The antibody Fv covers a mostly helical surface on a DUF4180 domain-containing protein from Saccharospirillum, where methionine, valine and tyrosine side chains lie among polar and charged ones. All structures and binding outcomes here are computational estimates, and none has been measured.

Target: MKQHTQLASDLIGRAMEHGYLLLDETELPAEFFNLSTGLAGEVMQKFVNYQLPLAIVVRAPSDHGDRFAELVHEHQRHPMIRFFADAESANVWLDSSR

Starting Fv: VH: EVQLQESGPGLVKPSETLSLTCTVSGFSLTEYDISWVRQPPGKGLEWLGVMLASDYQAYNSVFKSRLTISKDNSKNQVSLKLSSVTAADTAVYYCARLDGDLDSFAYWGQGTLVTVSS VL: DIVLTQSPDSLAVSLGERATINCRASESLVLYGFHFEHWFQQKPGQPPKLLIYRKSNRASGIPDRFSGSGSRTDFTLTISSLQAEDVAVYYCHQNVIVPTTFGGGTKVEIK

Co-folded model of the target and the binder:
């Protein structure tokens, strides 16, 4: 099993326990934030696939580069996957998504 | 060396519970997801649900009220139970392994026909 | 649910000629730059066999006369030179969103 598949599988398992997942950026490997690796896409597509809400706390998206900041902007109103500057705002959205 | 094999009764009476087992070898159920897919005679393929490596399930909403998928990792078995069956549930039932690097089903069991008849 | 519509329902092709099967999805099958459309071959009494995964990649052991192509919603399976052993029903499949769904099938026969 590839390492990307293992990470996606582990995160889906955690999300299934509660019906959603809240992550801090420090819980994700650097490869997630480098979009050319494909890791972010593999993780995020699984959450779309199983229709599980995913909230990721990212304090300064531009610190991960312009491509990642663009991804964050594109997900501002996404029904399943969103990024937040802090855990409080993430939990507000996750509570409304249940 | 990867193998999946379905087993169970070939005949089930209406209103009873259809019960099948998928026995796997050559891989661990803690690493791979197993789906159940069925095919009514002369018709196409219907995905029923999945048992995830993480022990959680997802079900096709059409079947969710009647369908239970479970597994026993130590016995290499994934089980399917479909309650309150009718003639419409007559089909060949397959288990299939999702390969994450393909995002598709590269390994299937041979299938088992279940006929619902009085 | 994503509906996959295959055409034609059946197709008769002479040995050595090209067979073309189409699949149209009710929603895009591209997500985060990845394609989630697949093709299966099924012969009588056998389980489905994976031919093409993620639009255009041949599965292990599949002859190069089989190829897949497409866009976000419109997909094609091509058999460049039909052989006798290619007589089967072909299904397109999506794994973008559960429930994962299949097309209605295309039966390919020798003319």
């Amino acid at each position: 099993m590839k390492q990307h598949t293992q990470l996606a599988s582990d995160l889906i398992g955690r999300a299934m326990e509660h019906g959603y997942l809240l992550l801090d950026e420090t819980e994700l490997p650097a490869e997630f934030f480098n979009l050319s690796t494909g890791l972010a896409g593999e993780v995020m597509q699984k959450f779309v696939n199983y229709q599980l809400p995913l909230a990721i706390v990212v304090r300064a998206p531009s610190d991960h580069g312009d491509r990642f900041a663009e991804l964050v902007h594109e997900h501002q109103r996404h029904p399943m996957i969103r990024f937040f500057a802090d855990a409080e705002s993430a939990n507000v959205w996750l509570d409304s998504s249940r | 060396e990867v193998q999946l094999q379905e087993s169970g009764p070939g005949l089930v009476k209406p209103s009873e519970t259809l019960s099948l087992t998928c026995t796997v070898s050559g891989f661990s159920l803690t690493e791979y997801d197993i789906s159940w897919v069925r095919q009514p005679p002369g018709k196409g393929l219907e995905w029923l649900g999945v048992m995830l490596a993480s022990d959680y399930q997802a079900y096709n909403s059409v079947f969710k009220s009647r369908l239970t998928i479970s597994k026993d990792n130590s016995k290499n078995q994934v089980s399917l139970k479909l309650s309150s069956v009718t003639a419409a549930d007559t089909a060949v039932y397959y288990c299939a392994r999702l390969d994450g690097d393909l995002d598709s089903f590269a390994y299937w069991g041979q299938g088992t026909l279940v006929t619902v008849s009085s | 649910d994503i509906v996959l519509t295959q055409s034609p329902d059946s197709l008769a092709v002479s040995l050595g000629e090209r067979a073309t099967i189409n699949c149209r999805a009710s929603e895009s099958l591209v997500l985060y730059g990845f394609h989630f459309e697949h093709w299966f071959q099924q012969k009588p009494g056998q389980p489905p066999k994976l031919l093409i995964y993620r639009k255009s990649n041949r599965a292990s052991g599949i002859p190069d006369r089989f190829s897949g192509s497409g866009s976000r919603t419109d997909f094609t399976l091509t058999i460049s030179s039909l052989q006798a052993e290619d007589v089967a029903v072909y299904y397109c499949h999506q794994n973008v969103i559960v429930p994962t769904t299949f097309g209605g099938g295309t039966k390919v026969e020798i003319k």

Numbering runs sequentially along each chain and follows no antibody scheme. At the start, CDR-H2 lies over target Met16 and Tyr50, CDR-H3 reaches target Lys46, CDR-L1 covers the helix around target Gln45, and CDR-L3 hydrogen-bonds to target Asn49. Each variant is built on, and compared with, the best design so far, called the incumbent.

## Variant 1: light L31H + F34H

In CDR-L1, light Leu31 rests on target Gln45 and Val48, and light Phe34 on target Gly41 and Glu42. If both become histidine, predicted binding stays about flat, and the incumbent stays. Light His31 only grazes its partners and light His34 has no lasting contact, which suggests some tolerance for smaller polar rings here.

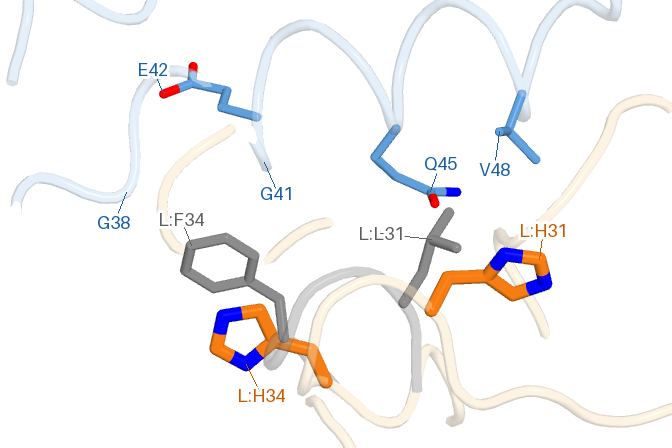
Light L31H + F34H by target Gly41, Glu42, Gln45 and Val48, with old side chains gray, new ones orange and target residues blue. These views use one predicted model apiece and draw its polar contacts as dashes; the description keeps to bonds found in a majority of the models.

## Variant 2: light L31I + V96S

Light Leu31 touches target Gln45 and Val48, while light Val96 in CDR-L3 makes a backbone hydrogen bond to target Asn49. With this pair on the binder, predicted binding is down against the incumbent, so it is dropped. The complex cannot be placed reliably, leaving no contacts to explain the loss or apportion it.

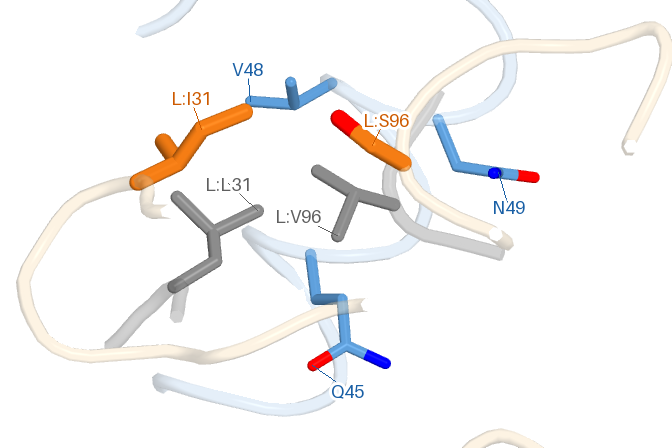
Light L31I + V96S by target Gln45, Val48 and Asn49.

## Variant 3: light Y32H + F34H

Light Tyr32 nestles among target Gly41, Met44, Gln45, His75 and Ile81, hydrogen-bonding to that histidine, while light Phe34 covers target Gly41 and Glu42. What the pair produces is much weaker predicted binding, and it is discarded. No dependable pose emerges. Since F34H is tolerated in variant 1, the tyrosine's loss is the likelier cause, though it is not tested alone.

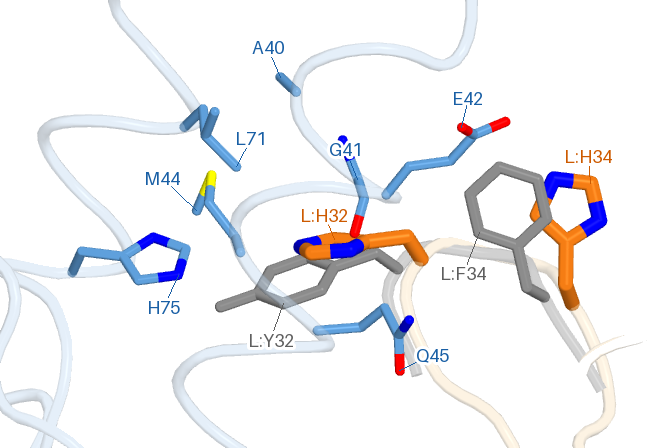
Light Y32H + F34H laid onto the earlier design's pose, by target Gly41, Met44, Gln45 and His75.

## Variant 4: heavy A53Q

Heavy Ala53 in CDR-H2 just brushes target Ser9. The computed effect of glutamine here is favorable for binding, and this variant becomes the incumbent. Heavy Gln53 lies against target Ser9, so its extra reach probably closes a gap. A backbone hydrogen bond to target Asn49 also shifts from light Val96 to light Val98.

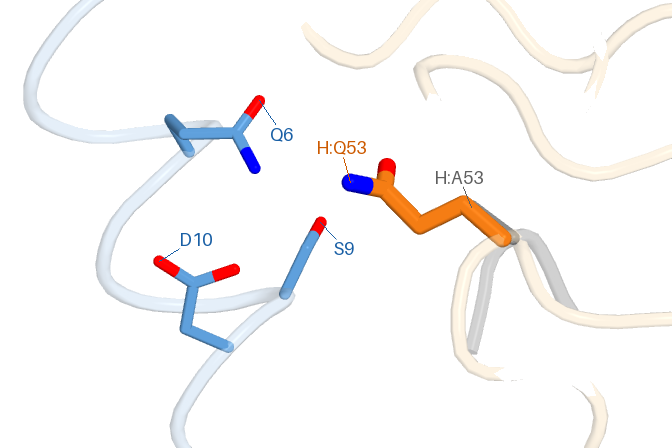
Heavy A53Q by target Gln6, Ser9 and Asp10.

## Variant 5: heavy E31D + light F36L

Heavy Glu31 in CDR-H1 has no consistent target partner, and light Phe36 in CDR-L1 leans on target Gln45. For binding to the target, the pair is predicted to be beneficial, and both mutations carry forward.

Heavy Asp31 still lacks a partner, and light Leu36 hardly reaches target Gln45, which now hydrogen-bonds to heavy Asp103. The backbone bond to target Asn49 returns from light Val98 to light Val96. The smaller leucine may make room for the new glutamine bond, but neither mutation can be credited alone.

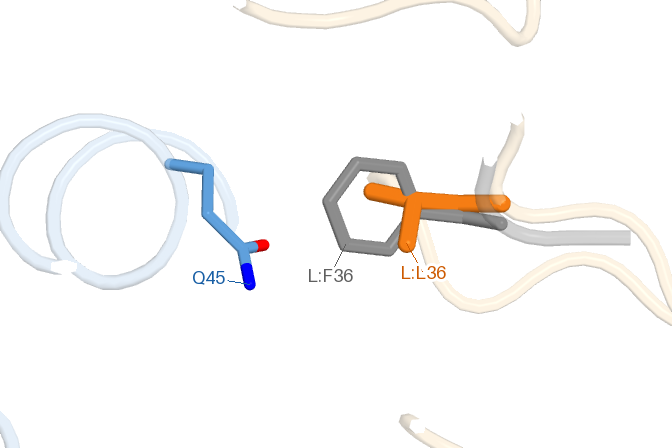
Light F36L by target Gln45.

## Variant 6: heavy V50A + D103L

Heavy Val50 in CDR-H2 skims target Tyr50, while heavy Asp103 in CDR-H3 bonds to target Gln45 and forms a salt bridge with target Lys46. If both mutations are applied, predicted binding falls sharply, so neither is kept. Heavy Ala50 loses touch and heavy Leu103 only grazes the glutamine. The lost polar pairing is the likely cause, though the valine may matter too.

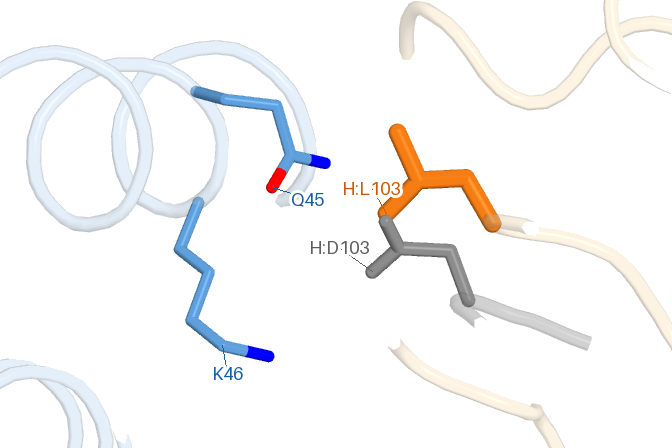
Heavy D103L by target Gln45 and Lys46.

## Variant 7: light I97H

Light Ile97 in CDR-L3 sits against target Gln51. With histidine there, modelled binding is down against the incumbent, and isoleucine stays. The ring contacts target Asn49 instead, which is apparently a poor trade for the original aliphatic contact.

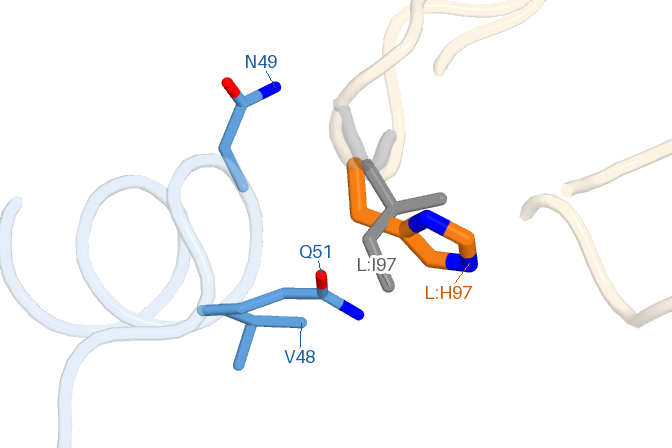
Light I97H by target Val48, Asn49 and Gln51.

## Variant 8: heavy A58G

The methyl of heavy Ala58 in CDR-H2 meets target Tyr50. What A58G produces is much weaker predicted binding, and it is rejected. Glycine keeps no stable contact, so the cost probably comes from uncovering the tyrosine ring, perhaps along with a looser backbone.

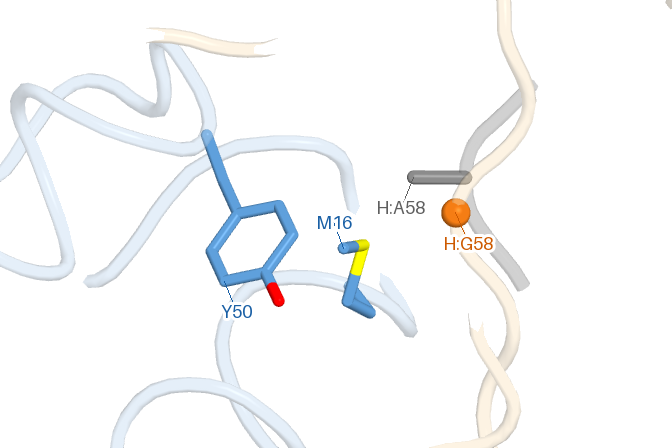
Heavy A58G by target Met16 and Tyr50.

## Variant 9: heavy D103Y

Heavy Asp103, the partner of target Gln45 and Lys46, now changes alone. The computed effect is strongly unfavorable for binding, and the incumbent stands. Tyrosine lies against the glutamine but makes neither polar bond, and light Phe34 comes away from target Gly41 and Glu42. A bulky neutral ring seems unable to replace a compact carboxylate beside the lysine.

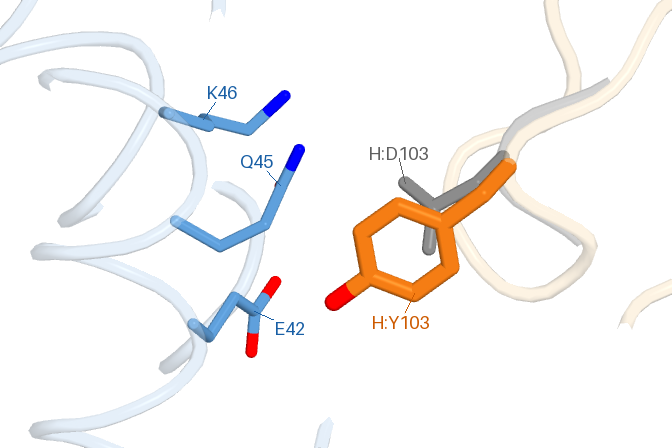
Heavy D103Y by target Glu42, Gln45 and Lys46.

## Variant 10: heavy S54Y

Heavy Ser54 in CDR-H2 makes glancing contact with target Gly13. For binding, S54Y is predicted to be highly detrimental, so serine stays. The tyrosine hydrogen-bonds to target Gln6 and Asp10 and covers target Ser9, Asp10 and Gly13, while heavy Gln53 loses its hold on target Ser9. Displacing that neighbor and stripping water from polar groups may cost more than the new contacts repay.

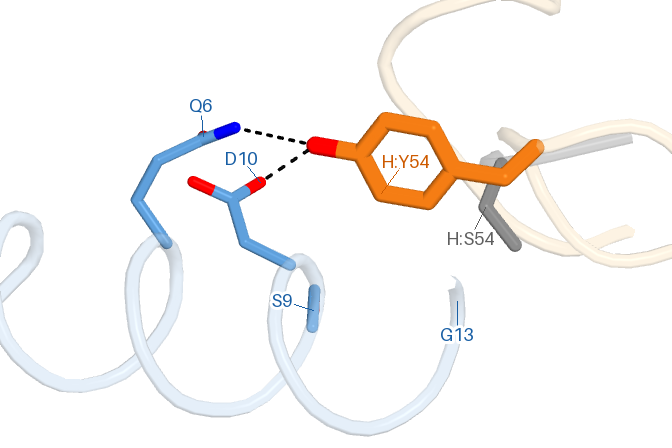
Heavy S54Y by target Gln6, Ser9, Asp10 and Gly13.

## Variant 11: light V98Y

Light Val98 in CDR-L3 pairs backbone to backbone with target Asn49 and rests on target Tyr50. If it becomes tyrosine, predicted binding drops steeply, and the variant is set aside. The pose is too uncertain to read, so crowding by the large ring is only a guess.

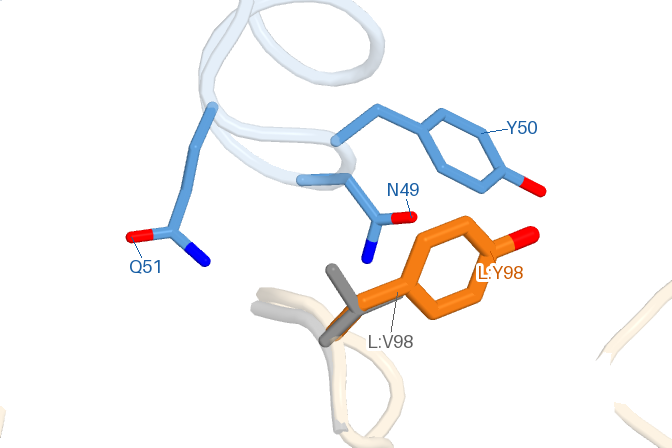
Light V98Y laid onto the earlier design's pose, by target Asn49, Tyr50 and Gln51.

## Variant 12: light V96D

Light Val96 engages target Asn49 through a backbone hydrogen bond. With V96D on the binder, predicted binding is far below the incumbent's, and valine stays. That bond survives and light Ile97 gains contact with target Val48, but heavy Leu52 leaves target Tyr50 and heavy Asp103 loses its bond to target Gln45. The new charge may disturb how the two chains sit on the target.

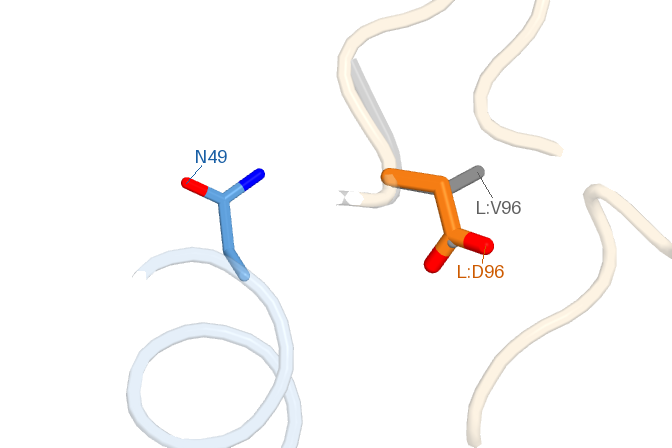
Light V96D by target Asn49.

## Variant 13: light V98N

This mutation returns to light Val98, which holds the backbone of target Asn49 and touches target Tyr50. What it produces is weaker modelled binding, so it is not kept. Asparagine preserves both contacts and adds hydrogen bonds to target Asn49 and Gln51, so contacts alone do not explain the result. Partly burying an amide may be costlier than burying valine.

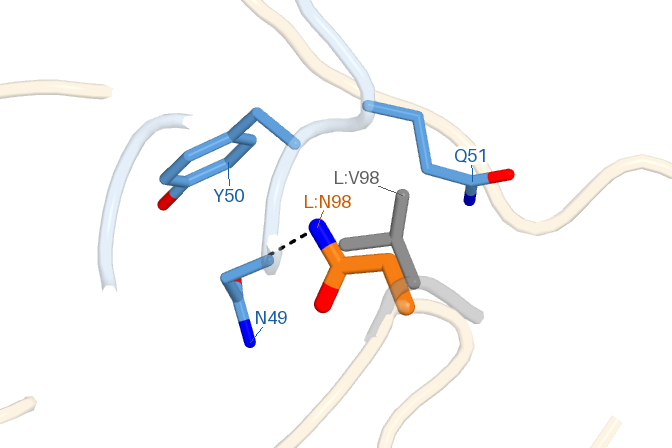
Light V98N by target Asn49, Tyr50 and Gln51.

## Variant 14: heavy A58I

Heavy Ala58 touches only target Tyr50. The predicted effect of isoleucine is favorable for binding, giving a new incumbent. Heavy Ile58 spans target Met16 and Tyr50. Target Asn49 also gains contact with light Ile97, and its backbone bond moves from light Val96 to light Val98. The ordering of glycine, alanine and isoleucine suggests that covering this hydrophobic patch pays.

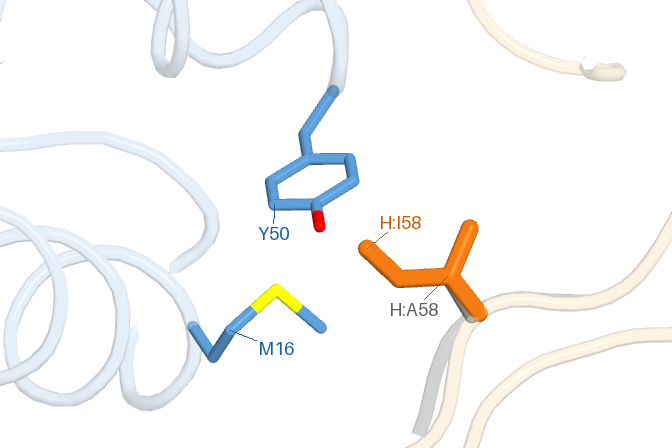
Heavy A58I by target Met16 and Tyr50.

## Variant 15: heavy Q53A + Y56G

In CDR-H2, heavy Gln53 touches target Ser9, and heavy Tyr56 lies over target Met16 and Glu17. For binding, trimming both is predicted to be roughly neutral, and the incumbent remains. Both positions keep only faint contact, while heavy Asp33 gains a hydrogen bond to target Tyr50. That bond may offset the losses, or the two mutations may have opposing effects.

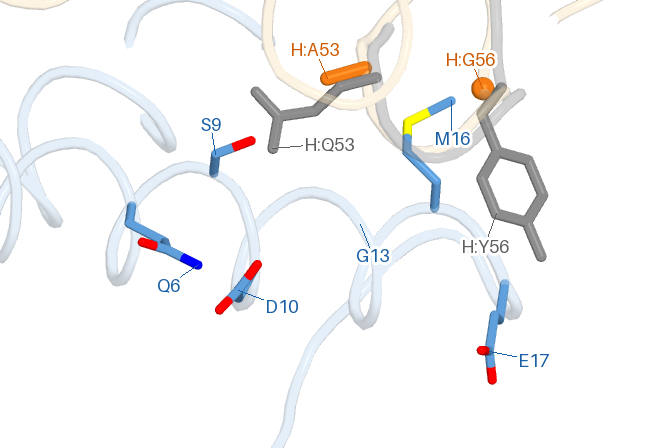
Heavy Q53A + Y56G by target Ser9, Gly13, Met16 and Glu17.

## Variant 16: light F34Y

Light Phe34 now contacts target Gly41, Glu42 and Gln45. If F34Y is applied, predicted binding goes down, so phenylalanine stays. The ring loses target Glu42, and two salt bridges disappear: heavy Asp103 to target Lys46, and light Arg54 to target Glu42. Light Ile97 also leaves target Asn49, although heavy Asp33 gains a bond to target Tyr50. Given the tolerance for histidine in variant 1, the added hydroxyl probably hurts by unsettling nearby charge pairs.

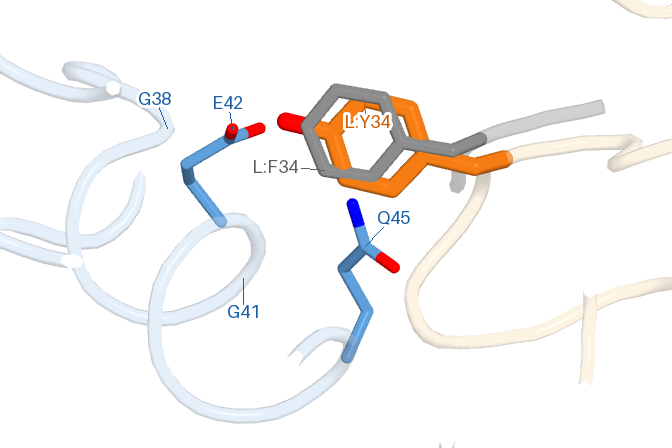
Light F34Y by target Gly38, Gly41, Glu42 and Gln45.

## Variant 17: heavy D101L

Heavy Asp101 in CDR-H3 hydrogen-bonds to target Thr5. With leucine there, computed binding is about flat against the incumbent, which is retained. Leucine settles against target Met1 and Thr5, apparently an even exchange of a polar bond for nonpolar contact.

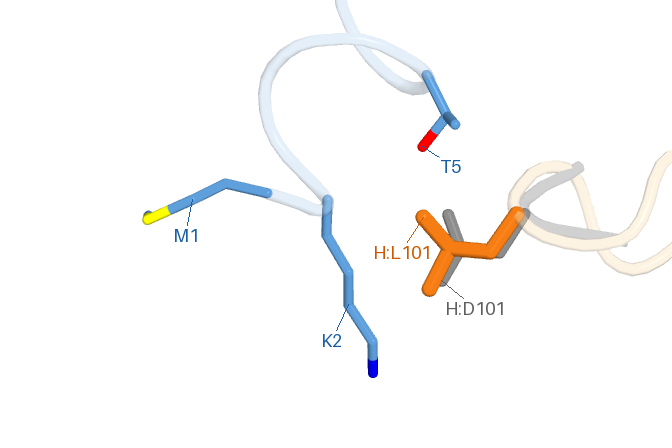
Heavy D101L by target Met1, Lys2 and Thr5.

## The final design and the target's preferences

The best design is variant 14, which carries heavy E31D + A53Q + A58I and light F36L. It is predicted to bind far better than the start, with a confidently modelled interface.

Final Fv: VH: EVQLQESGPGLVKPSETLSLTCTVSGFSLTDYDISWVRQPPGKGLEWLGVMLQSDYQIYNSVFKSRLTISKDNSKNQVSLKLSSVTAADTAVYYCARLDGDLDSFAYWGQGTLVTVSS VL: DIVLTQSPDSLAVSLGERATINCRASESLVLYGFHLEHWFQQKPGQPPKLLIYRKSNRASGIPDRFSGSGSRTDFTLTISSLQAEDVAVYYCHQNVIVPTTFGGGTKVEIK

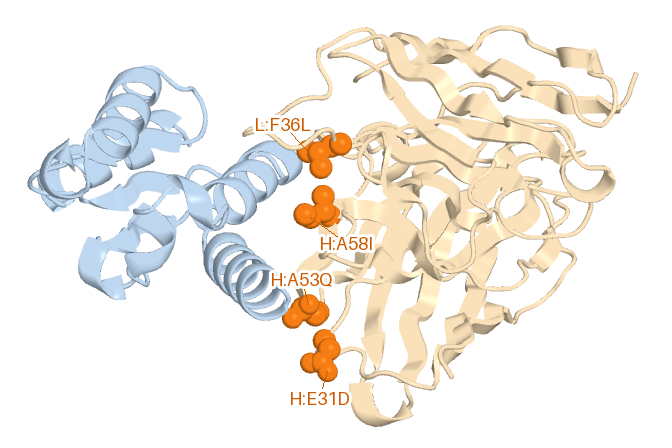
The whole final complex, with the target pale blue, the binder pale orange and side chains that differ from the start as orange spheres.

The predictions favor aliphatic cover over target Met16 and Tyr50, supplied by heavy Leu52 and Ile58, and a short acidic side chain at heavy 103 facing target Gln45 and Lys46. In CDR-L1, they favor keeping light Tyr32 against target Met44, His75 and Ile81, and phenylalanine over tyrosine at light 34. Around target Asn49, they favor the hydrogen bonds of light Asn95 and the CDR-L3 backbone, with branched nonpolar residues at light 96 to 98. Glutamine at heavy 53 helps when introduced but can be given up together with heavy Tyr56, and heavy 101 accepts either aspartate or leucine.

The modelled results argue against glycine at heavy 58, tyrosine at heavy 54 or light 98, losing the carboxylate at heavy 103, and polar or charged replacements at light 96 to 98. Extra hydrogen bonds alone are a poor guide on this surface, where the predictions favor covering the hydrophobic patch while leaving the salt bridges intact.